Target, a bacterial sulfotransferase domain-containing protein: MSFKDIISIHGVPRSGTTWLGQIIDSSPNVRYKYQPLFSYAFKNRICLDSTKNEILEFYSTLYNYSDDFLDQIKQKESGTYPIFTKKNDYPSFLVTKMVRYHYLIPHLIKVLENIKFIFIVRNPCGSLNSWKNAPREFNKDLWDFHEQWEFGQCRNNFRPEEYFGYHKWKEATKLFLEMEQSHAKNVLLIRYEDLVRNPLSITQDLYKFCGFELTNQTKEFIRKSTSIKQDDVYSVFKGKKNVNDWRGDLDEHIVSYVYEDLKNTDFERFL

Starting binder, a nanobody: EVQLVESGGGLVQAGGSLRLSCVASGITSSRYAMAWYRQPPGNERDWVATIGLVSTAYADSVKGRFTVSRDNAKNTLYLQMNSLEPEDTATYYCWDSLNNIWGQGTLVTVSS

A model of the two together, with the target as the first chain:
Amino acid sequence: MSFKDIISIHGVPRSGTTWLGQIIDSSPNVRYKYQPLFSYAFKNRICLDSTKNEILEFYSTLYNYSDDFLDQIKQKESGTYPIFTKKNDYPSFLVTKMVRYHYLIPHLIKVLENIKFIFIVRNPCGSLNSWKNAPREFNKDLWDFHEQWEFGQCRNNFRPEEYFGYHKWKEATKLFLEMEQSHAKNVLLIRYEDLVRNPLSITQDLYKFCGFELTNQTKEFIRKSTSIKQDDVYSVFKGKKNVNDWRGDLDEHIVSYVYEDLKNTDFERFL
Amino acid sequence: EVQLVESGGGLVQAGGSLRLSCVASGITSSRYAMAWYRQPPGNERDWVATIGLVSTAYADSVKGRFTVSRDNAKNTLYLQMNSLEPEDTATYYCWDSLNNIWGQGTLVTVSS
């Protein structure tokens, strides 16, 4: 293989995975691929039955493959994502970003001893409210959020790889906590709210965990993404973010149901 | 460890009714979503109905005919199936969303 290490970023949709992904992609030693198992080129290429050799071949092929979806070329051309020009000719790290297929994580860790995972978890009320306000992922003309917030049935279509809605947040977060406990050297779990409040400090921790050198390209992206505000819910340039902006926007009954349900559980740390 | 055991399947005439049960053994939480899936002979497993914290949802093919419910005191999930059609013939599976575990299934055969 032409690279040494694989890192996979996981979080449910609307948990800051895109912003985190760009922070990681700002490293000169990273080759970054967007949701490869959802791409046309690699749709479902890995499953629970995949052998070590099939998985290694997948990552080797992915490292050398480019298209508009995997590389997010349209978003870079529109300016909603940055273009990072300072890149090594042969980056040592292949990084994937996943908002889907989290159920594959235990198999990947078992099969690939050196794979690392970054998990990002957001307060579920924050993720739910962001989804409610994301028109490409939530069709307000056809869907009622009071019917959809628990299961996300109109968005997920009950596919196991889809992670919209409250119960899929619990499924993913339970898995992330289990992996953090059982595979601590391979896993770094961060809170979205901590990344928002202390982006440079959390990025230093992420870079140390990954083995990346922190460069001015990364520092400049963090500064720009937290100071420049674009009027697009899908832009990584959000300006100063308020982690509590869902309070007063998400239905108070939904907030109450979530907080009561997570009280006295391991999930409470994310409230 | 949690185990799920379905029961109540059998042979029924078209237009008839059946009630499926899924009993959870071991330590479970009533806070988790639970669902019914079905696998018709020679086909893939299809979603049927889900019960969550405060709401329920149904596949279009069963809306108005099937009702999912839960008795938390008995750790039991139910599927009431009315106005059964031959297309409802399948093995019915119970699923626990949080632990991602499945029951062994109960066969429902609807004859015309």

Residues are numbered sequentially along each chain, not by an antibody scheme. The target site is mostly helical, with charged Glu150, Lys170, Lys174 and Asp261 among the rings of Phe151, His167, Tyr257 and a loop residue, Phe158. The binder meets it with all three CDR loops and framework Trp47. Every structure and outcome here is computed, and nothing has been measured.

Problem: Is it worth making Arg31Asn, Gly52Ala, Ser55Leu and Thr56Ser in the starting binder?

Solution: Probably not; binding is predicted to fall sharply, and no reliable complex emerges. In CDR2, leucine cannot supply Ser55's side-chain hydrogen bond to the target's Glu150, and alanine adds bulk near the target's Phe151 and His167. Either could hurt, but the changes cannot be judged separately.

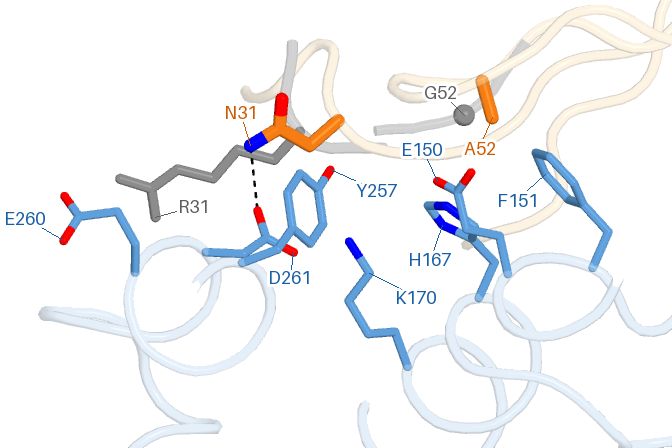
Arg31Asn and Gly52Ala near target Glu150, His167 and Asp261, with old side chains gray, new ones orange and target residues blue. Dashes in these pictures mark polar contacts in a single prediction; a bond that most other predictions lack is treated as absent in the text.

Problem: Does the variant with Arg31Asn and Thr56Ile bind more tightly than the starting design?

Solution: Yes, it is predicted to, and it becomes the current lead. In CDR1, Asn31 keeps the backbone hydrogen bond to the target's Lys170 but gives up arginine's salt bridge to Asp261. Ile56, like threonine, only grazes the target's Phe151, while the binder's Leu98 newly reaches the target's Phe267. These contacts do not clearly explain the gain.

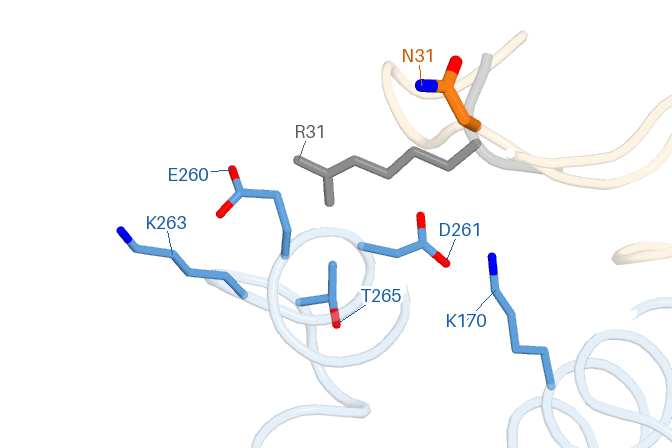
Arg31Asn near target Lys170, Asp261 and Lys263.

Problem: Could Ser30Thr, Ala33Val, Thr50Ile and Leu53Glu weaken the interaction?

Solution: Yes, a large loss is predicted, with no dependable docking. The binder's Leu53 rests against the target's Tyr257 and Asp261, so glutamate there may be repelled by the nearby acid. Valine may also crowd the space Ala33 occupies against the target's Phe151 and His167.

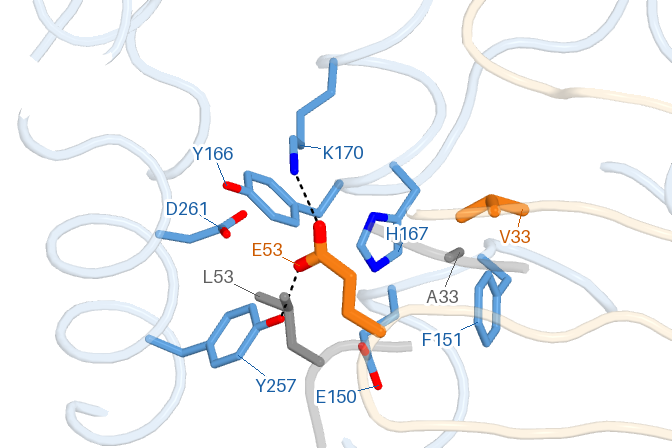
Leu53Glu and Ala33Val near target Phe151, His167, Tyr257 and Asp261.

Problem: Are Ala33Met, Val54Gly, Ser55Ala and Leu98Phe worth making?

Solution: Probably not; predicted binding drops steeply, and the binder's placement is uncertain. The changes enlarge residues 33 and 98 while stripping CDR2 of the valine that meets the target's Tyr257 and the hydroxyl that bonds to its Glu150. Losing that grip is one plausible cause.

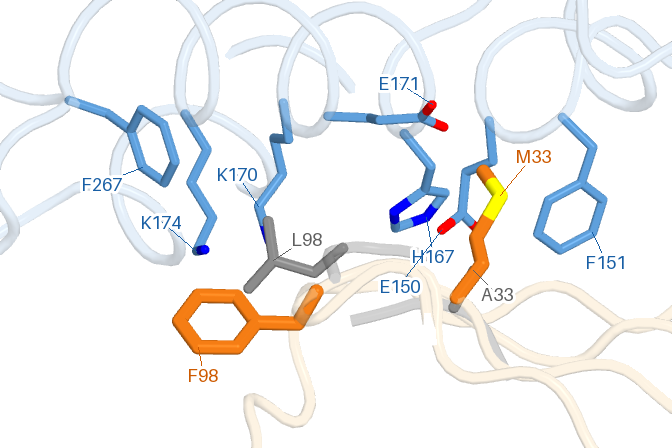
Ala33Met and Leu98Phe, laid onto the earlier design's pose, near target His167, Lys174 and Phe267.

Problem: Does a variant with Ile51Thr, Leu53Val, Asn99His and Asn100Arg bind more tightly than the current lead?

Solution: No; it is predicted to bind far more weakly, without a trustworthy pose. Valine shortens residue 53's reach toward the target's Tyr257. In CDR3, Asn99 hydrogen-bonds to the target's Lys174 and Asn100 touches its Glu171, and larger replacements may not fit there.

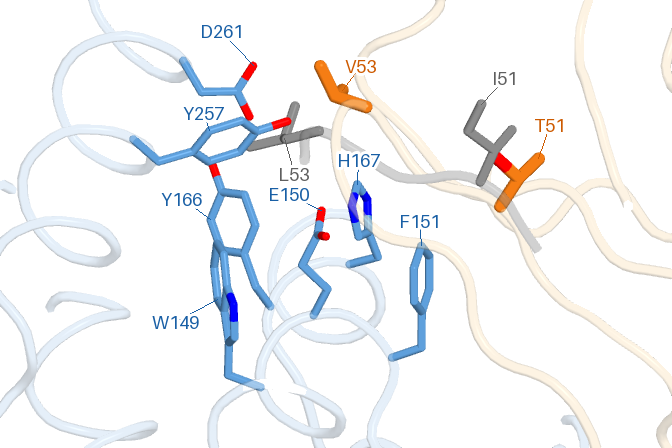
Leu53Val and Ile51Thr near target Glu150, Phe151 and Tyr257.

Problem: Could Asn31Arg with Tyr32Phe weaken the interaction?

Solution: Yes, and the predicted loss is large. Arg31 regains its salt bridge to the target's Asp261, and Phe32 settles against Lys170, Lys174 and Phe267, where tyrosine made little contact. However, the binder's Ala33 loses its contact with the target's Phe151 and its backbone bond to His167, and Leu98 leaves the target's Lys170. Those losses may outweigh the gains.

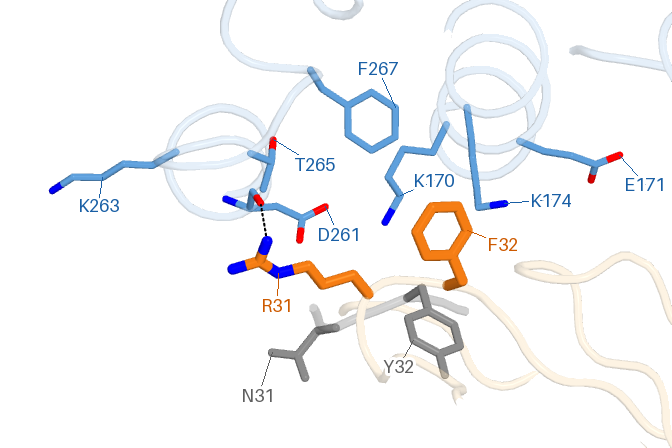
Asn31Arg and Tyr32Phe near target Lys170, Lys174, Asp261 and Phe267.

Problem: Is Tyr32Phe worthwhile when paired with Ile56Thr?

Solution: Probably not; binding is predicted to fall. Here Phe32, like tyrosine, only brushes the target's His167 and Lys170, and residue 56 remains marginal. The binder's Leu98 loses the target's Phe267, a contact that appeared alongside Ile56, so isoleucine may help indirectly.

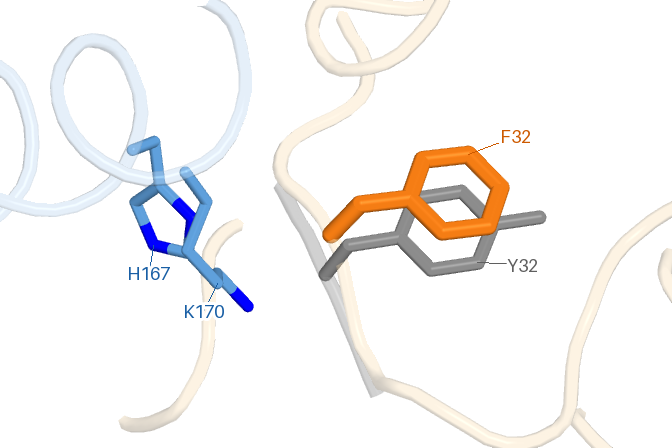
Tyr32Phe near target His167 and Lys170.

Problem: Do Thr50Phe, Gly52Gln, Ile56Val and Leu98Val give tighter binding than the current lead?

Solution: No; predicted binding is much weaker, and no convincing complex forms. Phenylalanine and glutamine add considerable bulk to CDR2 beside the target's Phe151. Valine may also fall short of the target's Lys170, Lys174 and Phe267, which Leu98 reaches.

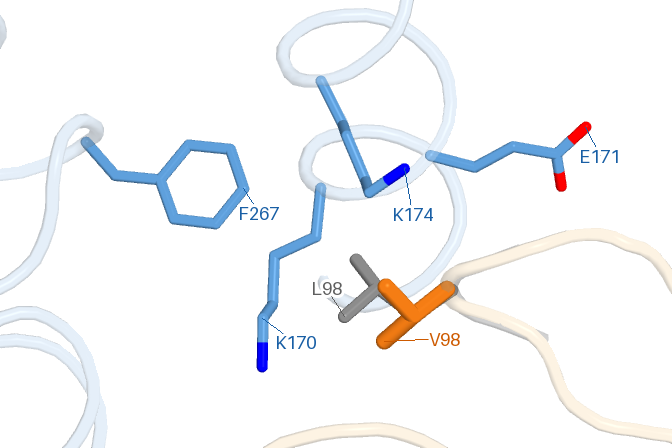
Leu98Val, laid onto the earlier design's pose, near target Lys170, Lys174 and Phe267.

Problem: Could Tyr32Ser, Thr50Tyr, Gly52Tyr and Ser55Met weaken the interaction?

Solution: Yes, severely, according to a prediction that cannot place the binder reliably. CDR1 loses a ring, CDR2 gains two near the target's Phe151, and methionine removes the hydroxyl that bonds to its Glu150. Crowding and lost hydrogen bonding are both plausible.

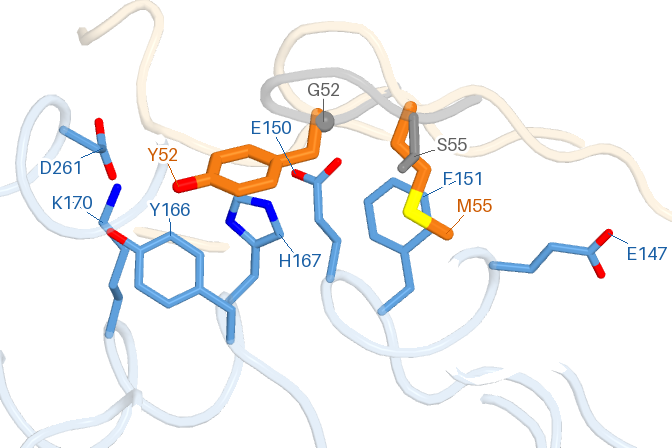
Ser55Met and Gly52Tyr, laid onto the earlier design's pose, near target Glu150, Phe151 and His167.

Problem: Would Ala33Asn, Ile51Pro, Leu53Tyr and Val54Ser be worth trying?

Solution: Probably not; a steep fall in binding is predicted, and the pose is unresolved. Proline could distort CDR2, whose backbone bonds to the target's Glu150. Tyrosine and serine also replace the aliphatic pair against the target's Tyr257 with a bulky ring and a small polar group.

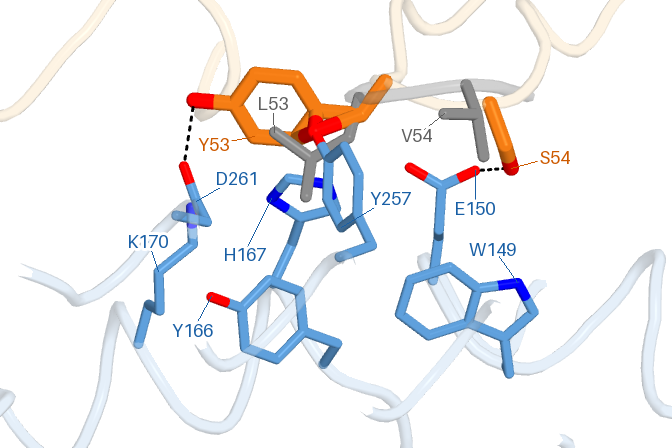
Leu53Tyr and Val54Ser near target Trp149, Glu150 and Tyr257.

Problem: Does the variant with Asn31Arg, Tyr32Phe, Thr50Met and Leu98Phe bind more tightly than the current lead?

Solution: Yes, tighter binding is predicted, and all four changes carry forward in the new lead. Arg31 again pairs with the target's Asp261, and Phe32 lies against Lys170, Lys174 and Phe267. Where Thr50 met only the target's Phe151, the longer, flexible Met50 also reaches Phe158 and His167. Phe98 gives up leucine's contacts with the target's Lys170 and Phe267 but rests on Lys174 and bonds to it through the backbone, while the binder's Asn99 loses its bond to that lysine.

The same changes at 31 and 32 fared badly on their own, so Met50, Phe98 or both make the difference.

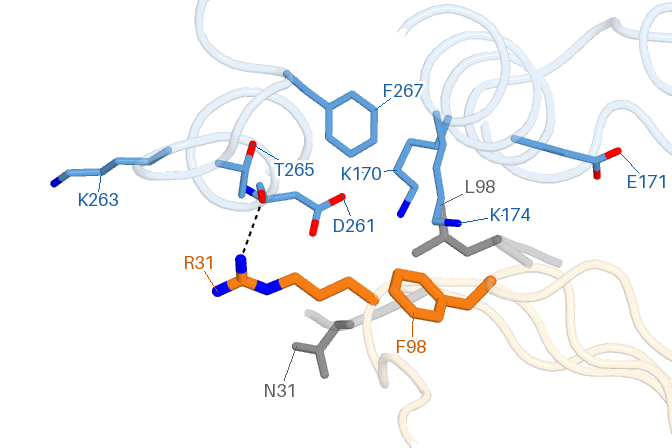
Asn31Arg and Leu98Phe near target Lys170, Lys174, Asp261 and Phe267.

Problem: Could Arg31Phe, Val54Gly, Ser55Gly and Phe98Leu weaken this lead's interaction?

Solution: Yes, predicted binding collapses, leaving no credible pose. Phenylalanine cannot form a salt bridge to the target's Asp261. The glycines remove Val54's contact with the target's Trp149 and Tyr257 and Ser55's side-chain bond to Glu150, and may loosen the loop.

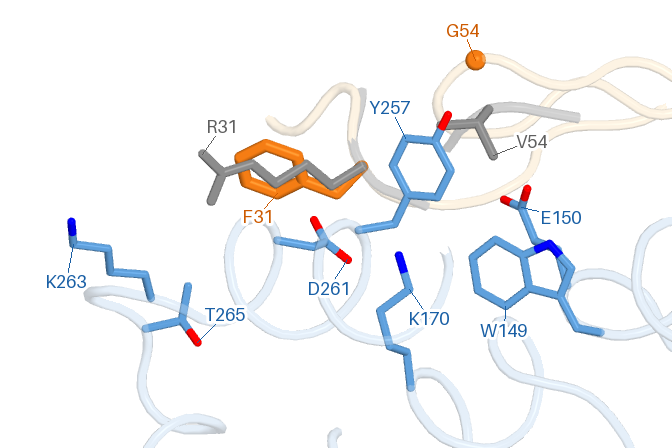
Arg31Phe and Val54Gly, laid onto the earlier design's pose, near target Trp149, Tyr257 and Asp261.

Problem: Are Met50Tyr, Leu53Gln, Ala57Ser and Ser97Ala worthwhile?

Solution: Probably not; binding is expected to fall sharply, with the docking in doubt. A rigid tyrosine may not follow methionine's path among the target's Phe151, Phe158 and His167. Glutamine and serine also add polarity where the binder's Leu53 and Ala57 make close contact.

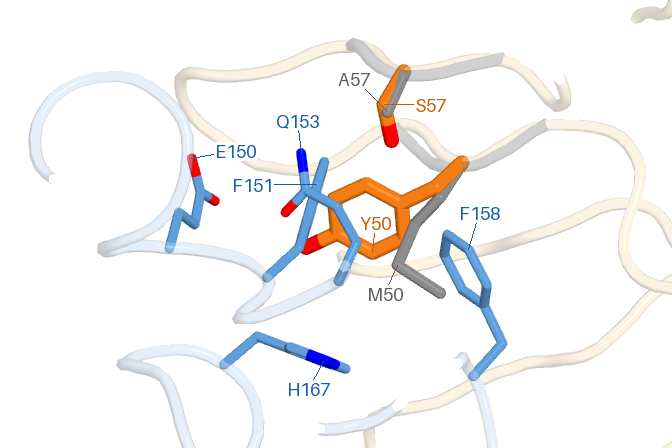
Met50Tyr and Ala57Ser, laid onto the earlier design's pose, near target Phe151, Phe158 and His167.

Problem: Do Met50Thr and Val54Gly give tighter binding than the current lead?

Solution: No; predicted binding is far weaker. Thr50 keeps only the target's Phe151, while Gly54 loses Trp149 and scarcely reaches Tyr257. Binder residues 53 to 55 all lose their backbone bonds to the target's Glu150, and a new contact between the binder's Trp95 and the target's Glu171 does not compensate. Side-chain packing may be what holds CDR2 in position for those bonds.

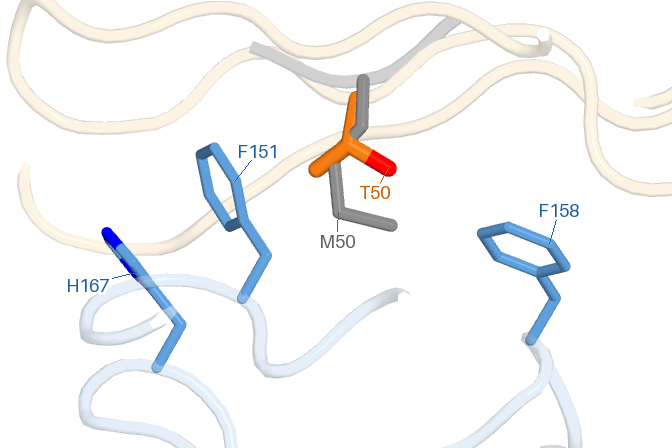
Met50Thr near target Phe151, Phe158 and His167.

The best design overall carries Tyr32Phe, Thr50Met, Thr56Ile and Leu98Phe, with the original Arg31 restored. It is predicted to bind far better than the start, with a confidently modelled interface.

Final binder: EVQLVESGGGLVQAGGSLRLSCVASGITSSRFAMAWYRQPPGNERDWVAMIGLVSIAYADSVKGRFTVSRDNAKNTLYLQMNSLEPEDTATYYCWDSFNNIWGQGTLVTVSS

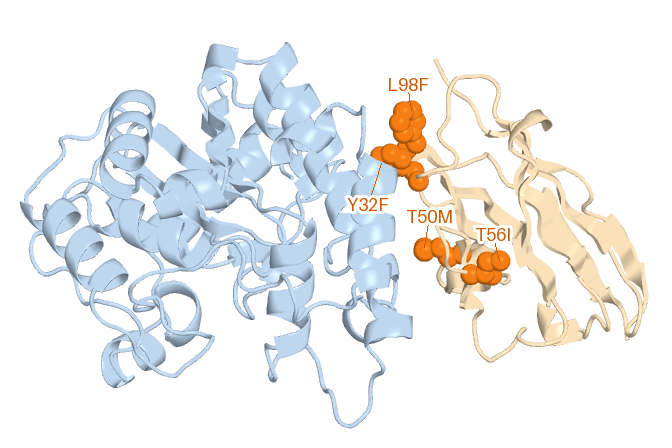
The final complex, with the target pale blue, the binder pale orange and side chains that differ from the start as orange spheres.

For this target, the predictions favor a CDR2 that bonds to the target's Glu150 through the backbone of Leu53, Val54 and Ser55 and through the serine hydroxyl, with Val54 against the target's Trp149 and Tyr257. They favor flexible, hydrophobic Met50 among the target's Phe151, Phe158 and His167, flanked by the binder's Trp47 and small Ala33 and Ala57, with Ile56 retained. Around the target's Lys170 and Lys174 they favor Phe32 and Phe98, with Arg31 pairing with its Asp261, though Arg31 and Phe32 pay off only alongside Met50 and Phe98.

They disfavor variants with rings at binder position 50, larger residues at 33 or 52, or replacements at 53 to 55. Those changes always came with others, so each warning is an inference.